Researcher: The target is a DUF6292 domain-containing protein from Pseudonocardiaceae.

Target sequence: MRPLALALQSYVHAVADAVGVPHDATMCEVTDTATAYLALSRRHPERPEQDLMLLWSEGQGWSVAVETAPTATPVLIARLGGDPVPPPHTVARFVTDAIAHPGARRLVALPRPVDRPGLIERMERCSSPR

Starting minibinder sequence: MSAKEERELAKEIVKEMFPGGKMTDEKIDELFEKLSDEQVELLLEALLRMLREGASKDEMQISIFKTFHKFVLR

Here is the predicted structure of the unmutated complex.
Amino acid sequence: MRPLALALQSYVHAVADAVGVPHDATMCEVTDTATAYLALSRRHPERPEQDLMLLWSEGQGWSVAVETAPTATPVLIARLGGDPVPPPHTVARFVTDAIAHPGARRLVALPRPVDRPGLIERMERCSSPR
Amino acid sequence: MSAKEERELAKEIVKEMFPGGKMTDEKIDELFEKLSDEQVELLLEALLRMLREGASKDEMQISIFKTFHKFVLR
């Protein structure tokens, strides 16, 4: 088991708690890349038939996307940027803002690069139960 | 291509996306057993389209997570 895989799963579950997503509605994986998916239960008010999702990747950080059909490529509607591993409440606020401002696109620059040991440290810091 | 051949190809592509990960070959086989032939056809079509369009491994993995959530995990 890779240390990053454990840290990522714990961090994603902490983010899930903050955004109101059950842990069963999350998936993450670490191989030569690292990715996570959270199925948001909230709907974009202008597109209620489309599912929203919260995505994380090692190179892209956090993003919100919409799904137009079960097998269609998700369409990004917002990108957080900055810290690739912000506190879970920051991610929750980002999701709320993305949903509340339909049509606003925050496709900012990619997050600050952080190596895998740094990602692990930050994820573990954010995942501490307190 | 027959339904059996489509299922085996789709599984092969998905397994290539998760080498050495928690999504093991055995887990992938288990998830595919829960898919209908029609759902496999839809997934395979999406996977082949993404490969033709040059999707990154991250994009492929996310699409696979999304699809299994929608078809299997509700």

Modeller: All structures and effects here come from computational prediction, not measurement.

Researcher: The first mutant combines F65L and K70N. In the binder's fourth helix, Phe65 rests against the target's Met27, Cys28, Thr35 and Tyr37, while Lys70 forms salt bridges with its Asp51 and Glu67. What happens?

Modeller: Predicted affinity is much lower, and no reliable bound arrangement emerges. Leucine fills less space and asparagine has no charge, so either mutation could be responsible. The starting design remains the template for further mutations.

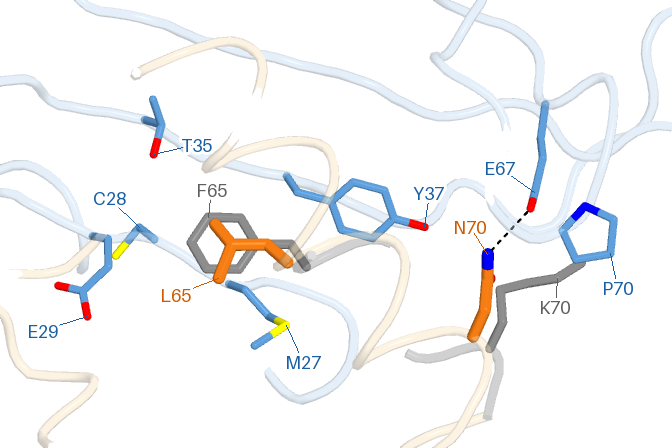
F65L and K70N near the target's Met27, Tyr37 and Glu67, with old side chains gray, new ones orange and target residues blue. Throughout, dashed lines are the polar contacts of just the one model drawn; the text follows the consensus of the predictions, so the two can differ.

Researcher: What about K70E alone, reversing the charge that pairs with those target carboxylates?

Modeller: Predicted affinity is lower. Glu70 touches the target's Pro70, but the salt bridges are gone and its negative charge sits near the target's Glu67. This acidic patch probably prefers a positive partner.

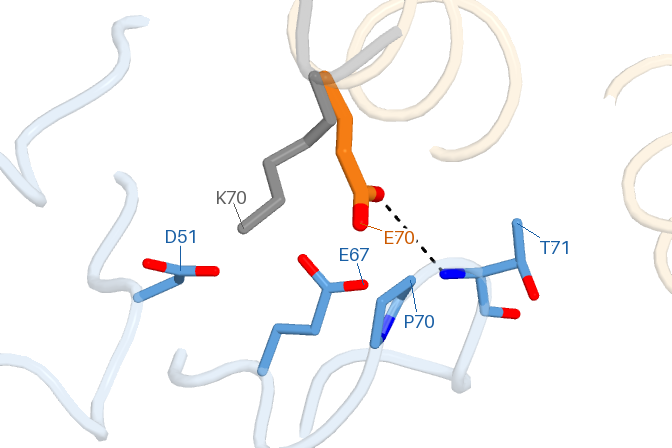
K70E beside the target's Asp51, Glu67 and Pro70.

Researcher: Next are G21T and F71N. Gly21, in a binder loop, grazes target residues Glu29 to Thr31, and Phe71, in the fourth helix, leans on the target's Pro70.

Modeller: The mutant has far lower predicted affinity and no dependable placement on the target. Threonine may restrict a loop that needs glycine's flexibility, or asparagine may be a poor substitute for a ring against proline.

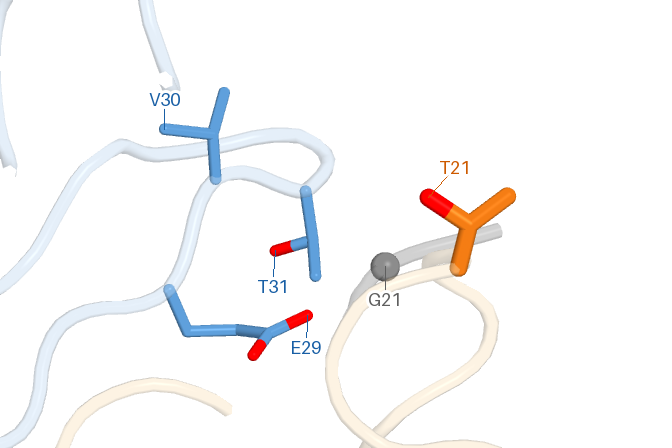
G21T near the target's Glu29, Val30 and Thr31.

Researcher: And F65V by itself, at the ring lying across the target's Met27, Cys28, Thr35 and Tyr37?

Modeller: Predicted affinity drops sharply, leaving the complex uncertain. This isolates position 65 as important. Valine is hydrophobic but short, and its branching suits helices poorly, so it probably cannot cover those target strands.

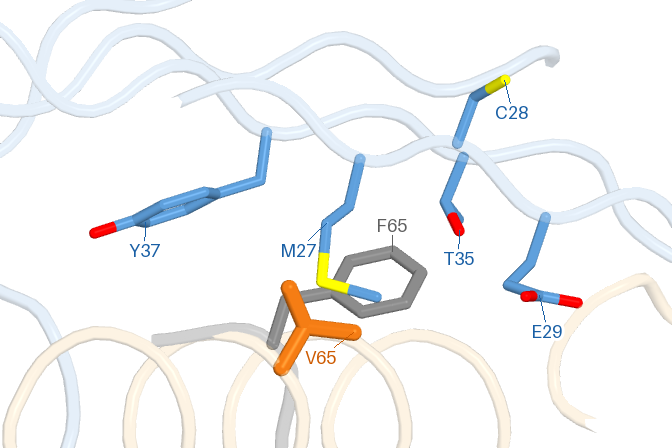
F65V facing the target's Met27, Cys28, Thr35 and Tyr37.

Researcher: F18Y adds a hydroxyl in the binder's first helix, where Phe18 lies against the target's Glu29. How does it fare?

Modeller: Its predicted affinity is lower. Tyr18 keeps that contact, but the binder's Phe65 shifts from the target's Cys28 and Thr35 toward Thr26. The hydroxyl may disturb the neighbouring ring's fit.

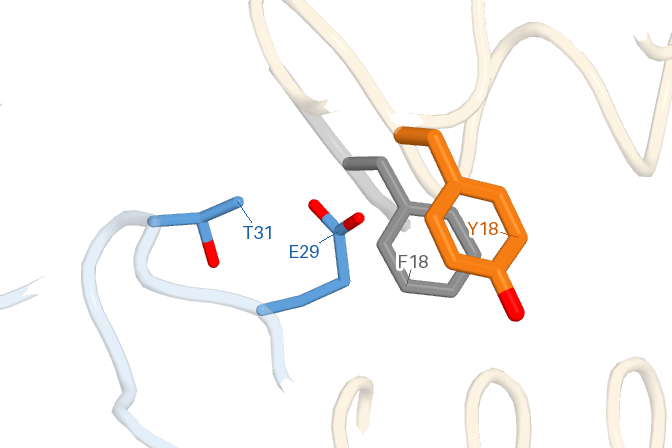
F18Y beside the target's Glu29 and Thr31.

Researcher: What does S63L do? Ser63, in the binder's fourth helix, has no consistent contact with the target.

Modeller: Predicted affinity is higher, and this mutant becomes the template. Leu63 reaches Thr71 in a target loop, as does the binder's Phe71, while Lys70 settles against the target's Asp51. Leucine likely gives the threonine's methyl group nonpolar cover that serine cannot.

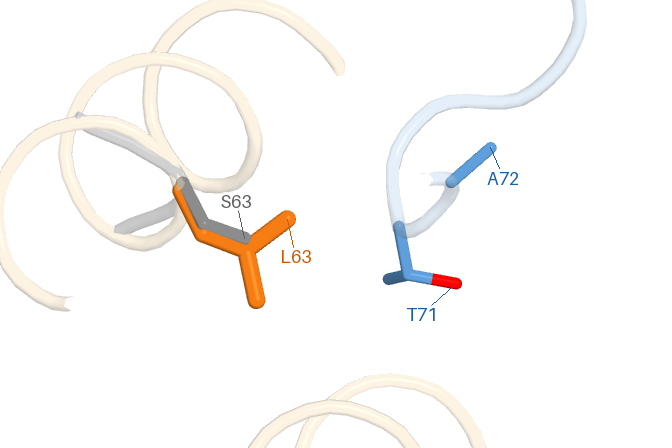
S63L near the target's Thr71 and Ala72.

Researcher: Now Q61T with F68E, in the same helix. Gln61 hydrogen-bonds to the target's Thr31, Thr33 and Thr35, and Phe68 only brushes its Met27.

Modeller: Predicted affinity is about the same, so the template stays. Thr61 contacts the target's Thr35, and Glu68 lies against Met27. The binder's Lys57 and Asp58 gain hydrogen bonds to Thr31 and Thr35 respectively, perhaps replacing the glutamine's.

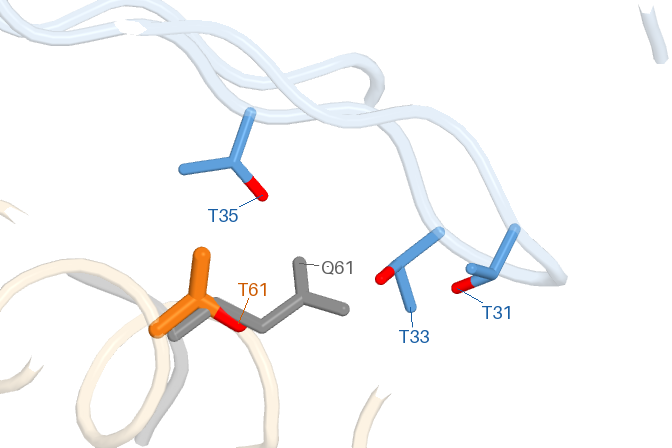
Q61T beside the target's Thr31, Thr33 and Thr35.

Researcher: And Q61A alone, where the side chain bonds to those same target threonines?

Modeller: Again, predicted affinity hardly changes, and the mutation is not kept. Ala61 touches the target's Thr35, with which the binder's Asp58 and Ile62 also gain interactions. The glutamine seems dispensable, possibly because its hydrogen bonds merely replace ones to water.

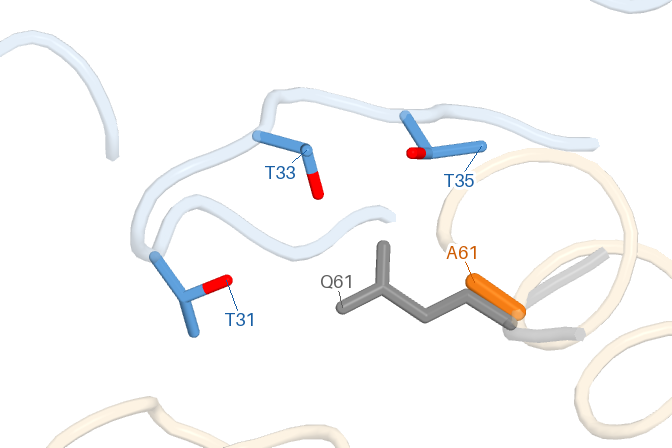
Q61A near the target's Thr31, Thr33 and Thr35.

Researcher: L43N is in the binder's third helix, where Leu43 makes only glancing contact with the target's Thr71.

Modeller: It gives much lower predicted affinity. Asn43 is equally marginal at the interface, but binder residues Lys22, Arg49 and Lys66 lose contacts with the target's Gln9, Thr71 and Pro74, respectively. Such scattered losses suggest that the leucine supports the binder's fold.

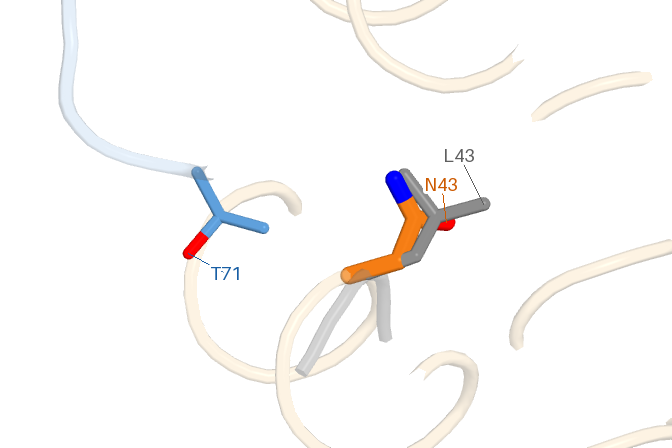
L43N near the target's Thr71.

Researcher: What about P19F and K22R in the binder's loop? Pro19 skims the target's Thr31. Lys22 touches its Cys28 and hydrogen-bonds to Gln9 and, through the backbone, Glu29.

Modeller: Predicted affinity rises, so both enter the template. Phe19 still only skims Thr31, and Arg22 keeps the hydrogen bonds but not the Cys28 contact. These contacts do not explain the gain, and neither mutation can be credited alone.

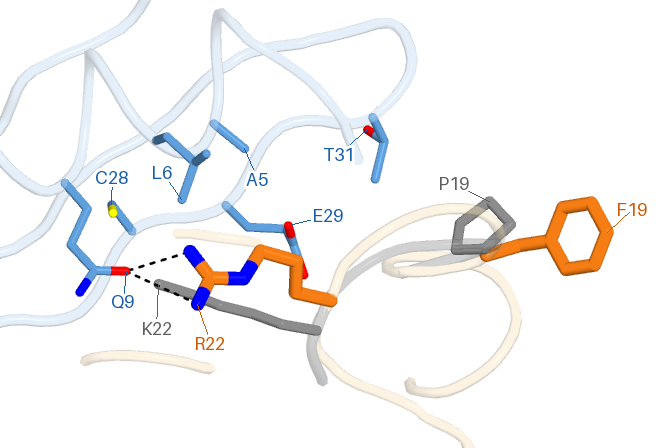
P19F and K22R near the target's Gln9, Cys28, Glu29 and Thr31.

Researcher: Then G20H with F65W. The binder's Gly20 grazes the target's Val30 and Thr31, while Phe65 covers Met27, Cys28, Glu29, Thr35 and Tyr37.

Modeller: Predicted affinity is far lower. His20 stays peripheral, and Trp65 retains only Met27 and Glu29. The binder's Arg22 also loses its bond to the target's Gln9. Tryptophan may be too bulky, though replacing the loop glycine could contribute.

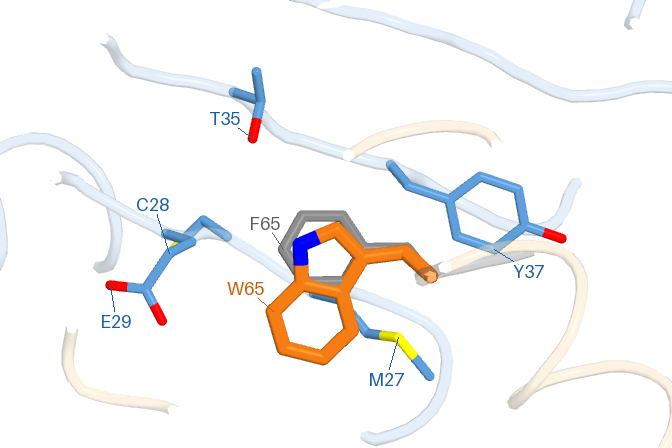
F65W against the target's Met27, Glu29 and Tyr37.

Researcher: How about F65Y, adding a hydroxyl to the ring on that same target patch?

Modeller: Lower predicted affinity results, even though Tyr65 keeps most of the packing and hydrogen-bonds to the target's Thr35 and Glu29 backbone. The binder's Gln61 loses its bond to the target's Thr33. The new bonds may not repay the cost of removing water from the hydroxyl.

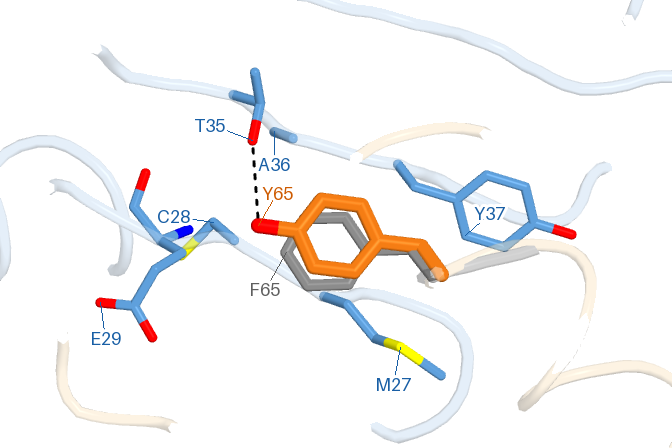
F65Y among the target's Met27, Glu29, Thr35 and Tyr37.

Researcher: Next come F19K and T67V. The binder's Phe19 is just within reach of the target's Thr31, and Thr67, in the fourth helix, hydrogen-bonds to the target's Pro70 backbone.

Modeller: This mutant has higher predicted affinity and becomes the template. Lys19 remains marginal, while Val67 trades the hydrogen bond for packing against the target's Thr71. More nonpolar cover there could help, as could putting lysine at a probably exposed loop position.

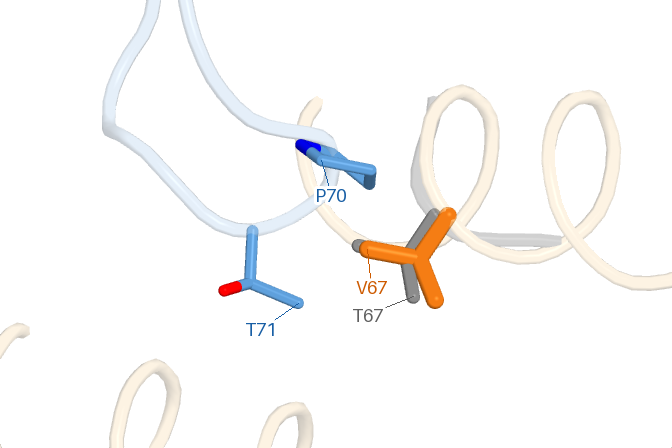
T67V beside the target's Pro70 and Thr71.

Researcher: What of K66Y with F71Y? The binder's Lys66 touches the target's Tyr37, Met53 and Pro74, salt-bridges to Glu67 and bonds to the Pro70 and Ala72 backbones. Phe71 rests on the target's Pro70 and Thr71.

Modeller: Predicted affinity falls. Tyr66 hydrogen-bonds to the target's Asp51 and Glu67 but gives up the salt bridge and backbone bonds, and Tyr71 has no lasting contact. Either change may loosen the hold on this target loop.

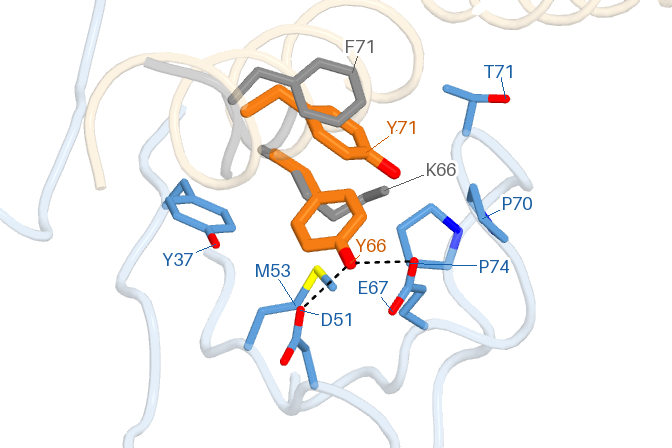
K66Y and F71Y near the target's Asp51, Glu67, Pro70 and Thr71.

Researcher: Consider R22K and H69S. The binder's Arg22 touches the target's Met1 and bonds to Gln9 and Glu29. His69, in the fourth helix, lies against the target's Ala25, Tyr37 and Ala39.

Modeller: The pair lowers predicted affinity. Lys22 keeps only the backbone bond to Glu29, and Ser69 reaches only Tyr37. Serine probably leaves nonpolar surface uncovered, although losing the arginine may also matter.

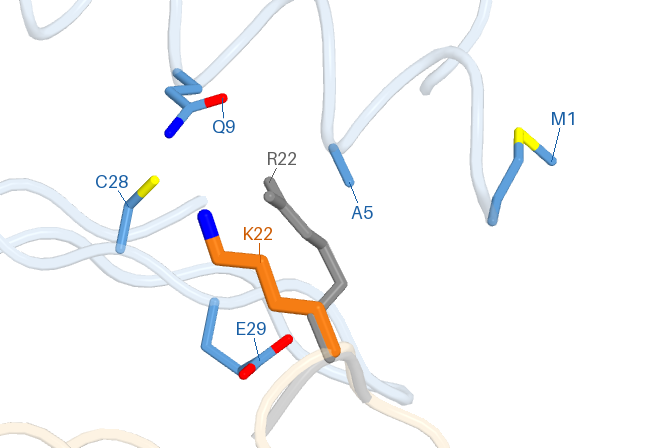
R22K near the target's Met1, Gln9 and Glu29.

Researcher: And S2N with K66Q? The binder's Ser2 has no regular target contact, while Lys66 links the target's Tyr37, Met53, Glu67 and the loop around Pro70.

Modeller: Predicted affinity is essentially unchanged, so the template stands. Asn2 remains uninvolved. Gln66 loses the salt bridge but touches Met53 and Glu67 and bonds to the target backbone at Ala69, Pro70 and Ala72. Those backbone bonds, which tyrosine lacks, may matter more than charge.

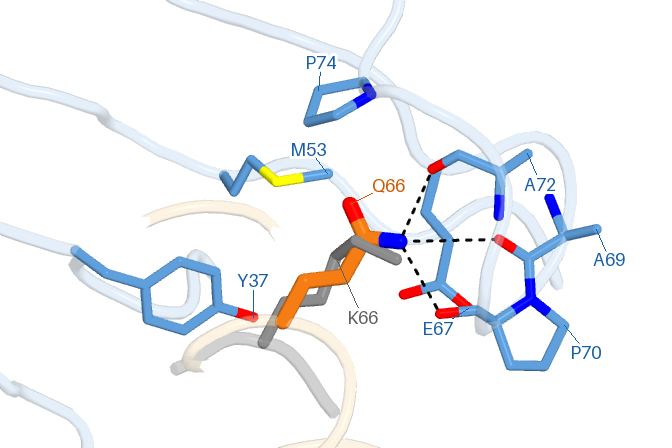
K66Q beside the target's Met53, Glu67, Ala69, Pro70 and Ala72.

Researcher: L9R and M17T lie in the binder's first helix. Leu9 has no stable target contact, and Met17 only brushes the target's Thr31.

Modeller: There is little difference in predicted affinity, and neither is adopted. Arg9 and Thr17 are just as uninvolved with the target, which probably explains the tolerance.

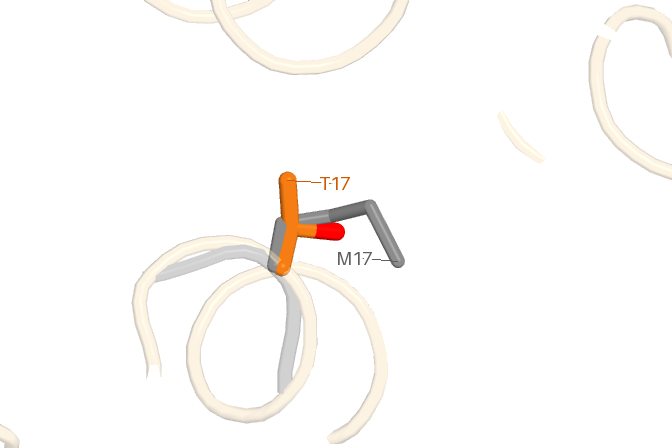
M17T, with no target residue close enough to be drawn.

Researcher: What about F65M and H69I? The binder's Phe65 spans target residues Met27 to Glu29, Thr35 and Tyr37, and His69 meets Ala25, Tyr37 and Ala39.

Modeller: Predicted affinity holds about level, leaving the template in place. Met65 covers the same target patch plus Ala36, and Ile69 lies along Ala25 to Met27 and Tyr37. A long, flexible, nonpolar side chain can apparently replace the ring, at least alongside this isoleucine.

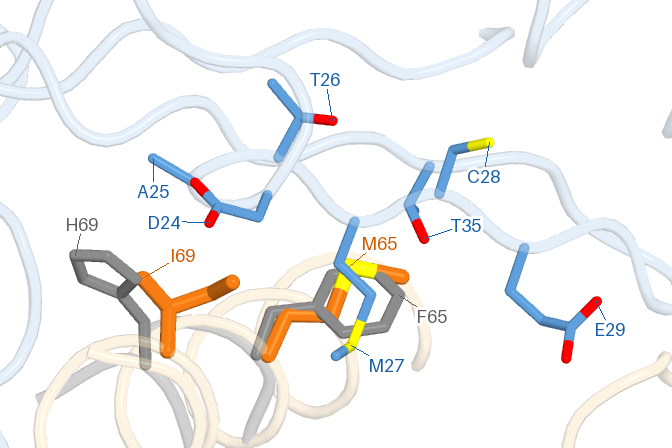
F65M and H69I against the target's Ala25, Met27, Cys28 and Thr35.

Researcher: Which design is best overall?

Modeller: The template carrying P19K, K22R, S63L and T67V relative to the start. Its predicted affinity is far higher, and its interface is modelled with confidence.

Final sequence: MSAKEERELAKEIVKEMFKGGRMTDEKIDELFEKLSDEQVELLLEALLRMLREGASKDEMQILIFKVFHKFVLR

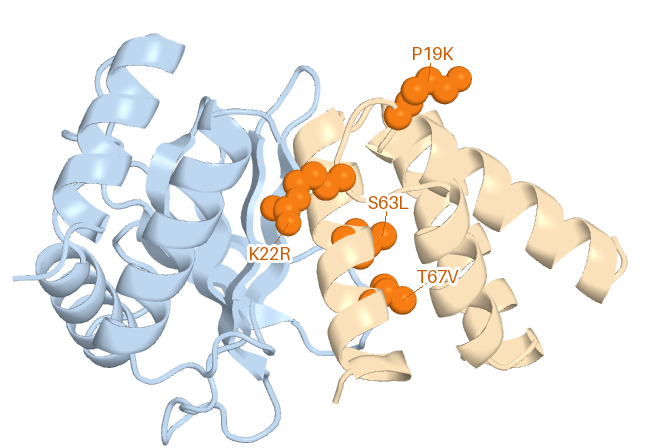
The final complex, with the target pale blue, the binder pale orange and side chains that differ from the start as orange spheres.

Researcher: So what does this target want from a binder?

Modeller: The predictions favor an interface carried mainly by the fourth helix. Binder position 65 needs a well-fitting nonpolar side chain over the target's Met27, Thr35 and Tyr37: phenylalanine, or methionine when paired with Ile69. Histidine also suits position 69. Lys70 complements the target's Asp51 and Glu67, and lysine or glutamine at 66 bonds to the target loop's backbone. Around the target's Pro70 and Thr71, the predictions favor nonpolar cover from Leu63 and probably Val67 and Phe71.

Elsewhere, they favor keeping the binder's Phe18, Leu43 and the loop backbone bonds from positions 22 and 23 to the target's Glu29, with arginine tentatively preferred at 22. Position 61 tolerates smaller residues.

They disfavor valine or tyrosine at 65, glutamate at 70, tyrosine at 18 and asparagine at 43. Leucine or tryptophan at 65, serine at 69, tyrosine at 66, polar groups at 71 and replacement of Gly20 or Gly21 are also suspect, though that evidence comes only from paired mutations.